The starting design was a 94-residue minibinder against a CBM6 domain-containing protein from Streptomyces. All structures and effects on binding described here were computed, and none was tested experimentally.

Target sequence: MNTRADFRMIRFNQRIGARTPPSGFVAGSSRYVGTETTAEEFEIDTAPVGDGYLVMQVYGVNFTGHRVLINGRDLPDFDIAAGPQGQVLWQTWMDPIEEGILKQGSNTIQIQHGTTSSRRVDNFIVRDVVVHWREAADGGTQDGGDAQNQW

Starting sequence: GEKELIKIAKKLPKNVLKYIEYIIDEDGKVVIEKIEDYYVILAIPKDEKKRALVFVFKDGKLVNQFIVNRKIYKNYEELIEHVIKVTKAMEKSQ

A model of the two together, with the target as the first chain:
């Protein structure tokens, strides 16, 4: 099946964590929201095919286990953490959205502080989020192409 | 490769250069592409469980950095194309 990508940008700028951020945390113009962002709606006007992917800008994440919910479903492979460089900067994460999670029509996305473990509080900001999906392209169905570049 | 990386290294932040050196030392793969006014550096760890990093430079500045789950793309040319599209969209949002 021939497919093409399309996307929606969802603009947060919401800060999760303690009401007073720790020393050295650069909150900027972010809106404090407590333990979860608003659930933001976005439209997909075609039927998604296969996996999609999520792009998310984050700052200040120190712990794993935070949740990204699409249509109320937790994305199990989206585990926001400090980047592999150990650098506390704005970072953009790209993770898959398993087939069947995105739907034609209205979708929601929300980010939540992790509910697990030590009762530690992480302080982080979610800024721009981009949801990508693939859809059938005009002119036909693509049957199994096997040749592709490897990672 | 090495000569091209050295030329680009003059423009890289130290933490980015250090990560690229780490990837090379660990027998990973580094891909460098110039597309329009962007330089894109894709750093792929040998360990398949680790995420790839993509650094996007414009005018000698790091304008975006992606931490990419390797399950997303079957080929890195498509990844690089999408990284540029996203970077452009993020720039316009400000």
């Amino acid at each position: 099946m021939n497919t093409r990508a399309d996307f929606r940008m969802i603009r947060f700028n919401q800060r999760i964590g303690a009401r007073t951020p720790p020393s050295g945390f650069v909150a900027g113009s972010s809106r404090y929201v407590g333990t979860e962002t608003t659930a933001e709606e976005f439209e997909i006007d075609t039927a998604p095919v296969g996996d999609g992917y999520l792009v998310m800008q984050v700052y200040g994440v120190n712990f794993t286990g935070h949740r990204v919910l699409i249509n109320g479903r937790d994305l199990p492979d989206f585990d926001i953490a400090a980047g592999p460089q150990g650098q506390v900067l704005w970072q953009t994460w790209m993770d898959p959205i398993e087939e069947g999670i995105l739907k034609q029509g209205s979708n929601t996305i929300q980010i939540q502080h992790g509910t697990t473990s030590s009762r530690r509080v992480d302080n982080f900001i979610v800024r721009d989020v981009v949801v990508h999906w693939r859809e059938a392209a005009d002119g036909g169905t693509q049957d199994g192409g096997d040749a592709q570049n490897q990672w | 490769g090495e000569k091209e990386l050295i030329k680009i290294a003059k423009k890289l932040p130290k933490n980015v250069l250090k990560y690229i050196e780490y990837i090379i030392d660990e027998d990973g793969k580094v891909v460098i592409e110039k597309i329009e006014d962007y330089y894109v550096i894709l750093a792929i760890p040998k360990d398949e469980k680790k995420r790839a990093l993509v650094f996007v430079f414009k005018d000698g500045k790091l304008v975006n950095q992606f931490i990419v789950n390797r399950k997303i793309y079957k080929n890195y040319e498509e990844l690089i194309e999408h990284v540029i599209k996203v970077t452009k969209a993020m720039e316009k949002s400000q």

The binder's fourth strand lay alongside a target strand, with Gln65, Ile67 and Asn69 making backbone hydrogen bonds to target Thr92 and Met94. The following loop covered target Tyr53 and Pro96 and reached Trp151. The binder's third helix crossed the target's sheet from Tyr53 past Val55 and Gln57 to Arg11, while its second helix met the target loop at Pro84 and Gln85. Each step was made on, and compared with, the baseline, meaning the best design up to that point.

## Step 1: Val16Phe

Val16Phe likely made the binder much looser than the baseline. Val16, in the second helix, had only grazed target Gln85, and the variant could not be placed reliably. A large ring may have crowded that loop or the binder's own fold. The baseline stayed.

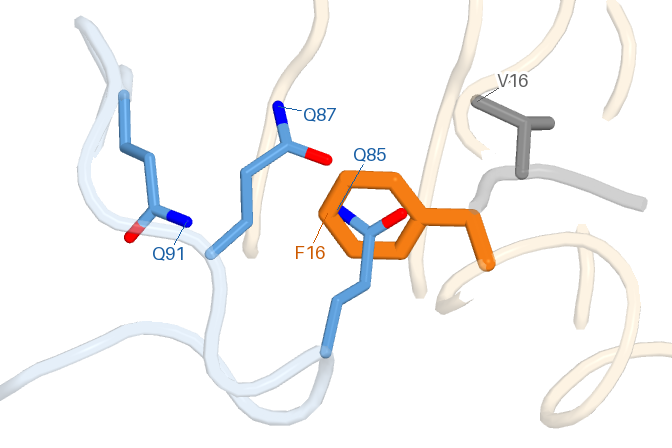
Val16Phe laid onto the earlier pose near target Gln85, Gln87 and Gln91, with the old side chain gray, the new one orange and target residues blue. Here and below, any dashes link polar atoms that lie close in one sampled model; the description keeps to bonds found in a majority of the models.

## Step 2: Arg70Tyr/Glu77Ala/Met90Glu

With Arg70Tyr/Glu77Ala/Met90Glu, predicted binding weakened sharply. Loop residue Arg70 had rested on target Trp151, while in the third helix Glu77 had brushed target Asn149 and Met90 had lain against target Gln57. No dependable binding arrangement emerged. Putting a carboxylate against the sheet at position 90 may have been costly, but the substitutions were not separated, and none was kept.

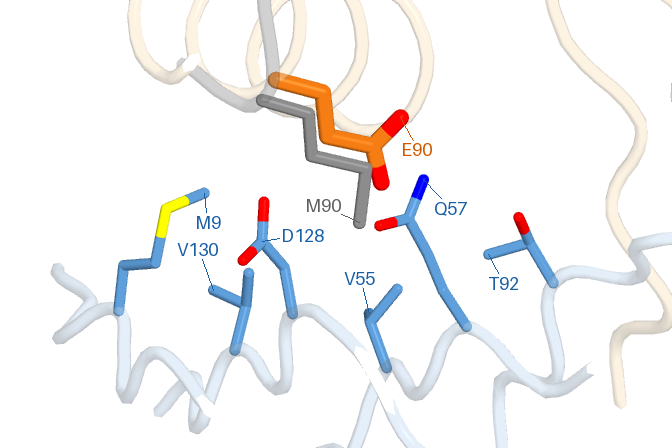
Met90Glu beside target Met9, Val55, Gln57, Thr92, Asp128 and Val130.

## Step 3: Phe55Tyr/Asn69His

With Phe55Tyr/Asn69His installed, the binder was expected to be far inferior. Phe55, in the third strand, had made little contact with target Gln85. Asn69 closed the strand pairing at target Met94, hydrogen-bonded to Asp95 and lay against Pro96. The variant's placement was uncertain. Histidine may have fitted that tight junction poorly, though the added hydroxyl at position 55 could also have mattered. Both were dropped.

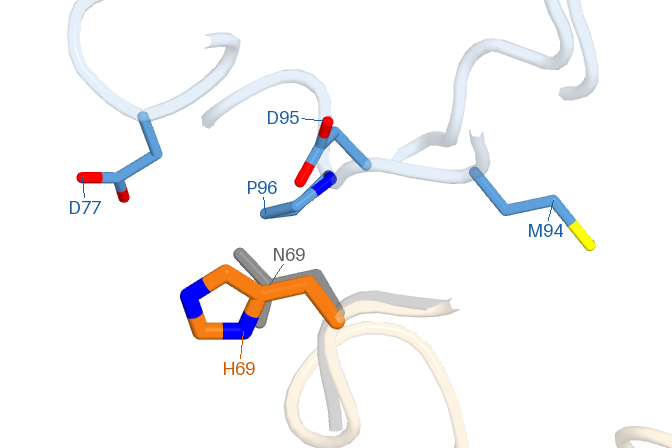
Asn69His laid onto the earlier pose near target Asp77, Met94, Asp95 and Pro96.

## Step 4: Lys71Arg

The Lys71Arg variant's modeled binding fell far short of the baseline's. Lys71, in the binder's loop, had formed a salt bridge with target Asp77. Arginine preserved the charge, yet the model found no convincing complex. The contacts did not explain so large a loss, and lysine was retained.

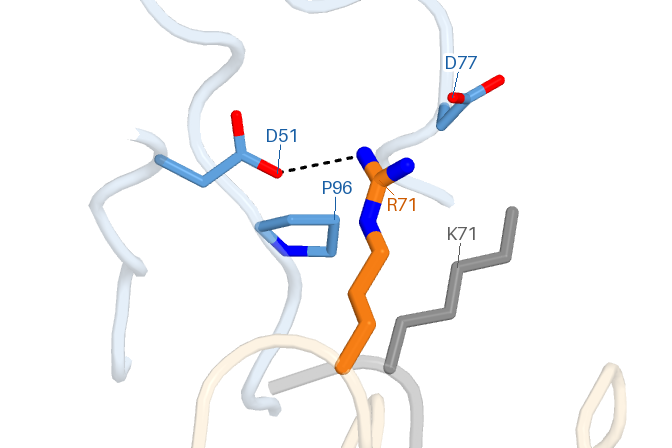
Lys71Arg near target Asp51, Asp77 and Pro96.

## Step 5: Gln65Arg

In the computational screen, Gln65Arg was predicted to strengthen binding. Both residues paired with target Thr92 through the backbone of the fourth strand. Elsewhere, binder Tyr73 lost its hydrogen bond to target Tyr53, and binder Leu79 left target Met94. These changes offered no clear reason for the gain. Arg65 entered the baseline.

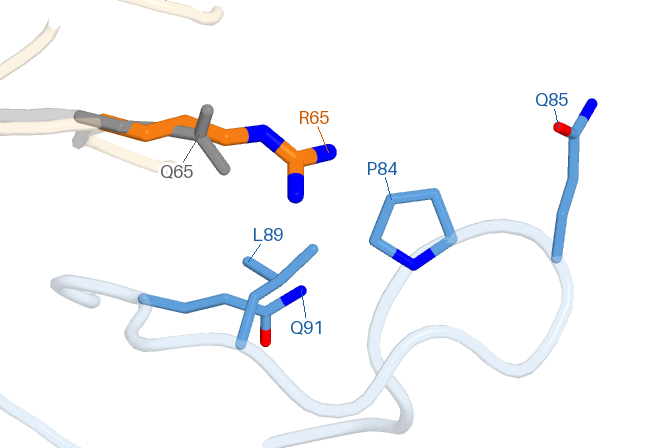
Gln65Arg near target Pro84, Gln85, Leu89 and Gln91.

## Step 6: Ala89Leu/Met90Phe

Ala89Leu/Met90Phe modified the third helix, and predicted affinity rose. Ala89 had scarcely reached target Met9, whereas leucine settled against target Phe7. Met90 had touched target Gln57 and Asp128, and phenylalanine extended that coverage to Met9, Val55, Thr92 and Val130. Binder Arg51 also gained a hydrogen bond to the backbone of target Asp77. The larger side chains probably buried more of the sheet's nonpolar surface, although their separate shares were unknown. Both were carried forward.

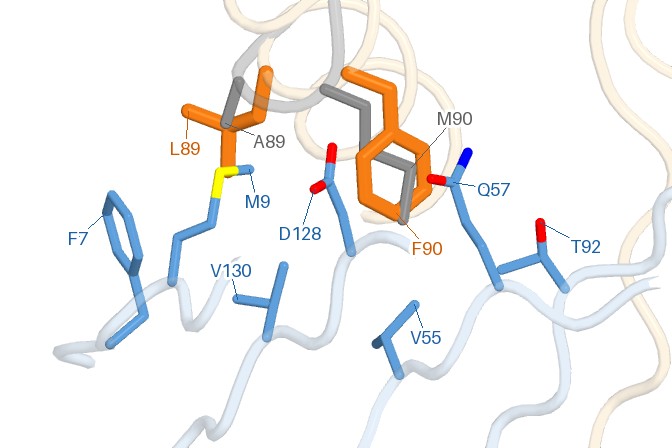
Ala89Leu/Met90Phe with target Phe7, Met9, Val55, Gln57, Thr92, Asp128 and Val130.

## Step 7: Arg70Lys

Arg70Lys likely left the binder neither tighter nor looser. Arginine had lain on target Trp151, while lysine found no lasting partner. Binder His82 picked up contact with that tryptophan, so either it compensated or the arginine contact had contributed little. The baseline kept Arg70.

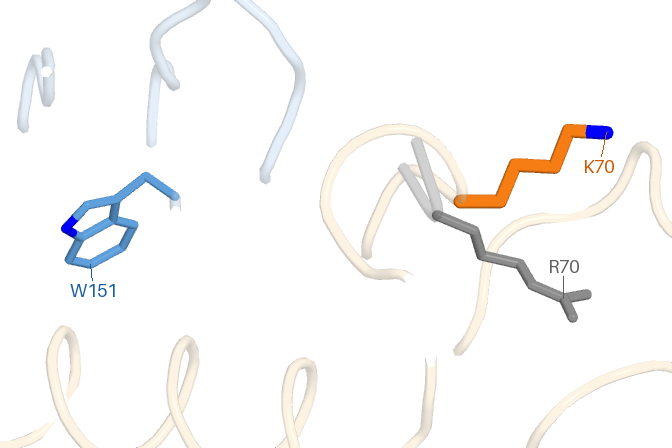
Arg70Lys beside target Trp151.

## Step 8: Asn64Glu/Ile67Val/Tyr73Phe

With Asn64Glu/Ile67Val/Tyr73Phe, computed binding improved. In the fourth strand, Glu64 kept asparagine's hydrogen bond to target Thr92 and added one to Gln57. Val67 preserved isoleucine's backbone pairing and its packing on target Gln91 and Trp93.

In the loop, Tyr73 had been hydrogen-bonded to target Tyr53 and, through backbone, to Trp151. Phe73 instead packed against Tyr53 and stayed on Met94, while binder Lys74 and Tyr76 took up contact with Trp151. Glutamate's longer reach and the nonpolar ring were both plausible contributors, but neither was tested alone. All three substitutions joined the baseline.

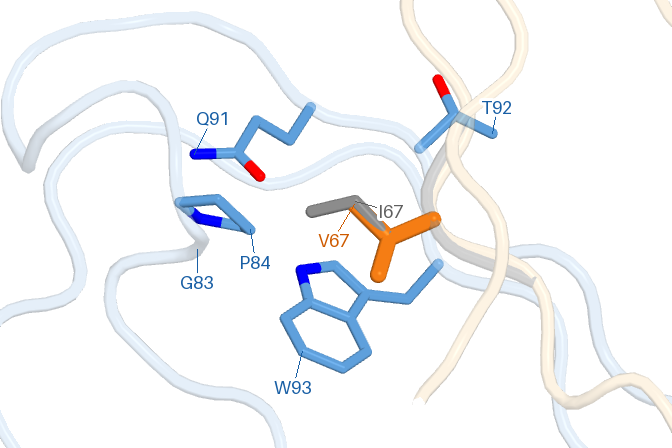
Ile67Val near target Pro84, Gln91, Thr92 and Trp93.

## Step 9: Val67Ser/His82Met/Ser93Glu

With Val67Ser/His82Met/Ser93Glu installed, the binder was predicted to be inferior. Ser67 maintained the strand pairing but lost contact with target Gln91. In the third helix, Met82 packed on target Tyr53 and Met94 without histidine's hydrogen bond to Tyr53, and Glu93 replaced a backbone hydrogen bond to target Arg11 with a salt bridge. The binder also shifted, taking its Ile44 and Arg70 off target Trp151. The new ion pair apparently did not offset these losses, and the set was discarded.

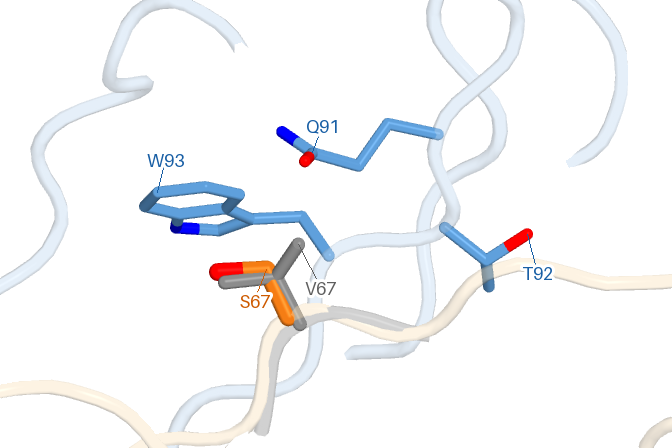
Val67Ser beside target Gln91, Thr92 and Trp93.

## Step 10: Phe66Gln

The Phe66Gln variant's predicted binding greatly underperformed the baseline. Glutamine occupied the same site in the paired strand, against target Thr92 and Met94, but a polar amide was probably a poor replacement for a ring on this hydrophobic surface. Binder Arg65 and Val86 gained contacts, while Glu64, Phe73 and Leu89 lost theirs with target Gln57, Met94 and Phe7, respectively. Phe66 stayed.

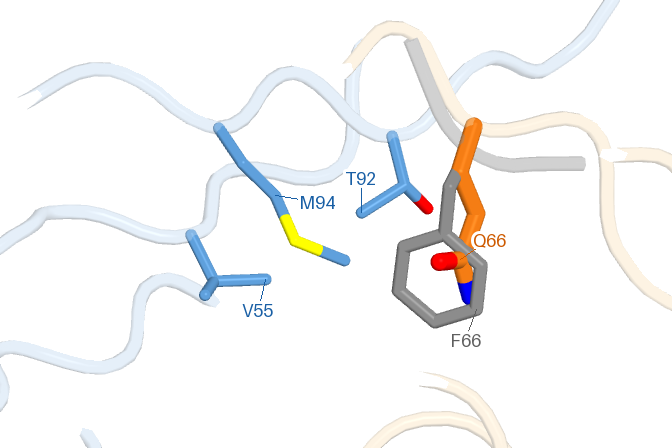
Phe66Gln beside target Val55, Thr92 and Met94.

## Step 11: Asn15Glu/Tyr76Pro

Asn15Glu/Tyr76Pro was predicted to leave binding about unchanged. Glu15 lost the backbone hydrogen bond that asparagine had made to target Gln85. Pro76 still rested on target Trp151, near the start of the third helix, where proline is often tolerated. Binder Leu89 also gained packing on target Met9 and Val130. Neither original side chain seemed essential, but the baseline was not replaced.

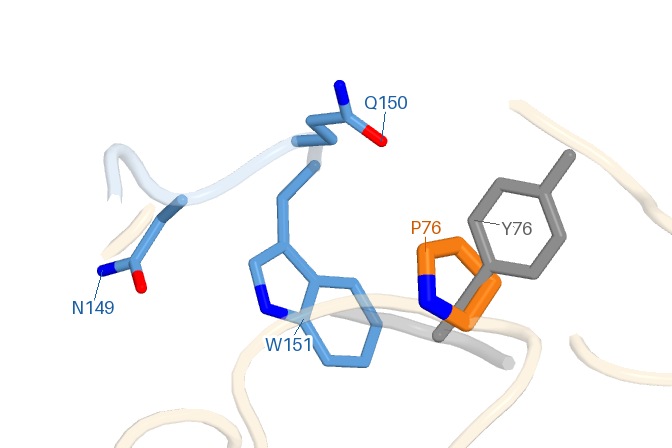
Tyr76Pro near target Asn149, Gln150 and Trp151.

## Step 12: Phe66Arg/Phe90Lys

Phe66Arg/Phe90Lys changed the binder's fourth strand and third helix, and modeled affinity fell steeply. Phe66 had covered target Thr92 and Met94, and Phe90 the adjoining patch around Met9, Val55 and Val130. With both charged, the binder could not be positioned with confidence. Together with the earlier Gln66 and Glu90 variants, this suggested that the region needed nonpolar cover. Both phenylalanines were retained.

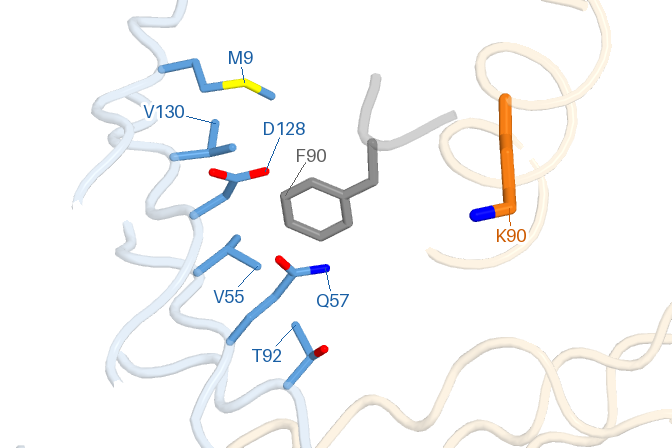
Phe90Lys laid onto the earlier pose among target Met9, Val55, Gln57, Thr92, Asp128 and Val130.

## Step 13: Asn15Gly/Ile72Lys/Asn75Asp

Asn15Gly/Ile72Lys/Asn75Asp likely produced a much looser binder. Ile72 had nestled among target Tyr53, Met94, Asp95 and Pro96. Lysine kept only Pro96 and formed a salt bridge with target Glu98. Gly15 and Asp75 lost contact with target Gln85 and Asn149, respectively, and binder Arg65 no longer paired with target Thr92. Vacating the isoleucine's niche was a plausible cause, though glycine could also have destabilized the second helix. None was adopted.

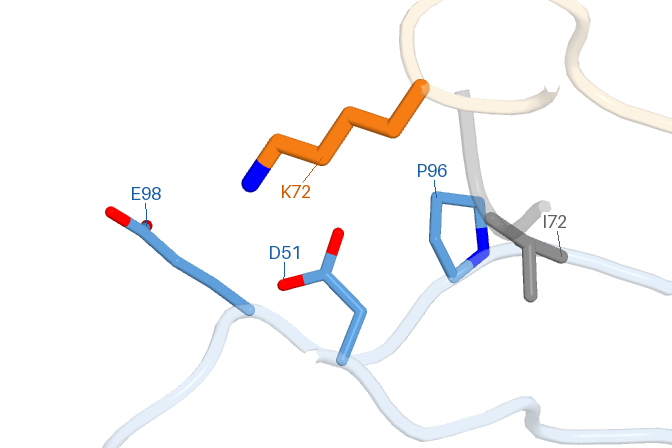
Ile72Lys near target Asp51, Pro96 and Glu98, with the old binder laid onto the new pose.

## Step 14: Leu53Tyr/Phe73His/Leu89Glu

With Leu53Tyr/Phe73His/Leu89Glu, expected binding weakened greatly. In the binder's third strand, tyrosine gave up leucine's packing on target Pro84 and only skimmed Gln91. His73 made a backbone hydrogen bond to target Trp151 but left Tyr53 and Met94, and Glu89 put a charge against target Phe7. Each substitution made a nonpolar contact site more polar, so any could have contributed. The baseline stood.

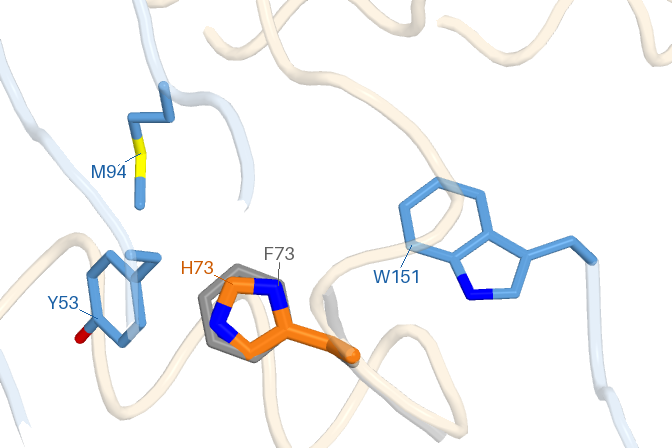
Phe73His near target Tyr53, Met94 and Trp151.

## Step 15: Ile72Leu

With Ile72Leu installed, the binder was predicted to be a weaker partner. Leucine touched the same target residues, Tyr53, Met94, Asp95 and Pro96. However, binder Phe73 came off target Tyr53, and binder Ile44 and Lys74 lost their contacts with target Trp151. Isoleucine's branching close to the backbone may have held the loop in a better shape, making hydrophobicity alone insufficient. Ile72 was kept.

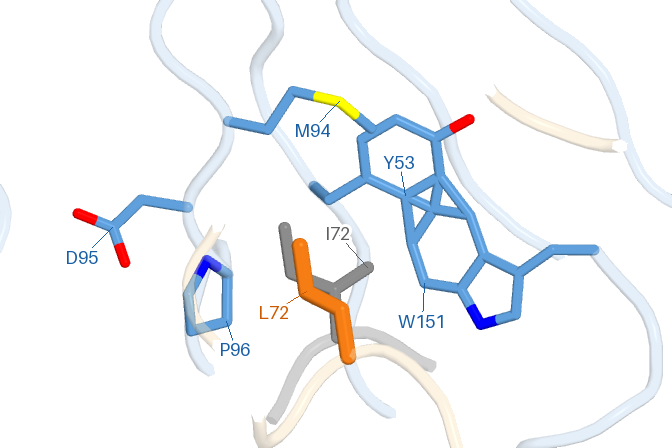
Ile72Leu among target Tyr53, Met94, Asp95, Pro96 and Trp151.

## The final design

The best design came from step 8 and carried Asn64Glu/Gln65Arg/Ile67Val/Tyr73Phe/Ala89Leu/Met90Phe. It was predicted to bind far better than the start, with a confidently modeled interface.

Final sequence: GEKELIKIAKKLPKNVLKYIEYIIDEDGKVVIEKIEDYYVILAIPKDEKKRALVFVFKDGKLVERFVVNRKIFKNYEELIEHVIKVTKLFEKSQ

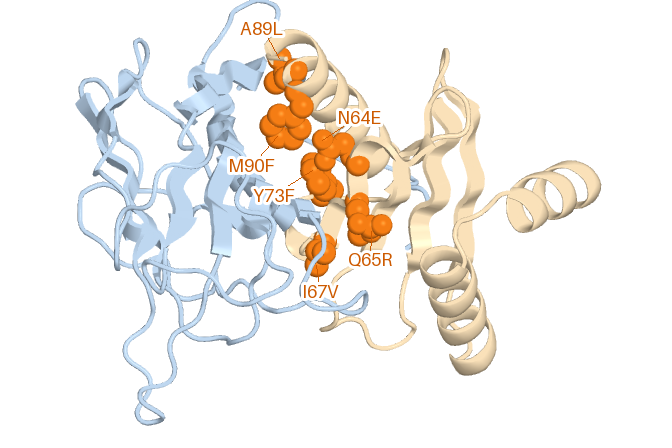
The final complex, with the target pale blue, the binder pale orange and side chains that differ from the start as orange spheres.

## What this target wants from a binder

The predictions favored a strand paired with target Thr92 and Met94 through binder positions 65, 67 and 69, with hydrophobic side chains covering the adjacent sheet. Phe66 and Ile72, both against target Met94, had the clearest support, since single substitutions at either weakened predicted binding. Support for Phe73 on target Tyr53, Leu89 on Phe7, Phe90 over Met9, Val55 and Val130, and Val67 on Gln91 and Trp93 came from combined substitutions.

Around this core, the models favored Arg65 and retained hydrogen bonds from Glu64 to target Gln57 and Thr92, Asn69 to target Asp95, and His82 to target Tyr53. Positions 15, 70 and 76 each tolerated a replacement.

The predictions argued against charged or strongly polar side chains at the hydrophobic positions, even when a new salt bridge formed. They also disfavored phenylalanine at position 16 and two seemingly conservative substitutions in the loop, Lys71Arg and Ile72Leu.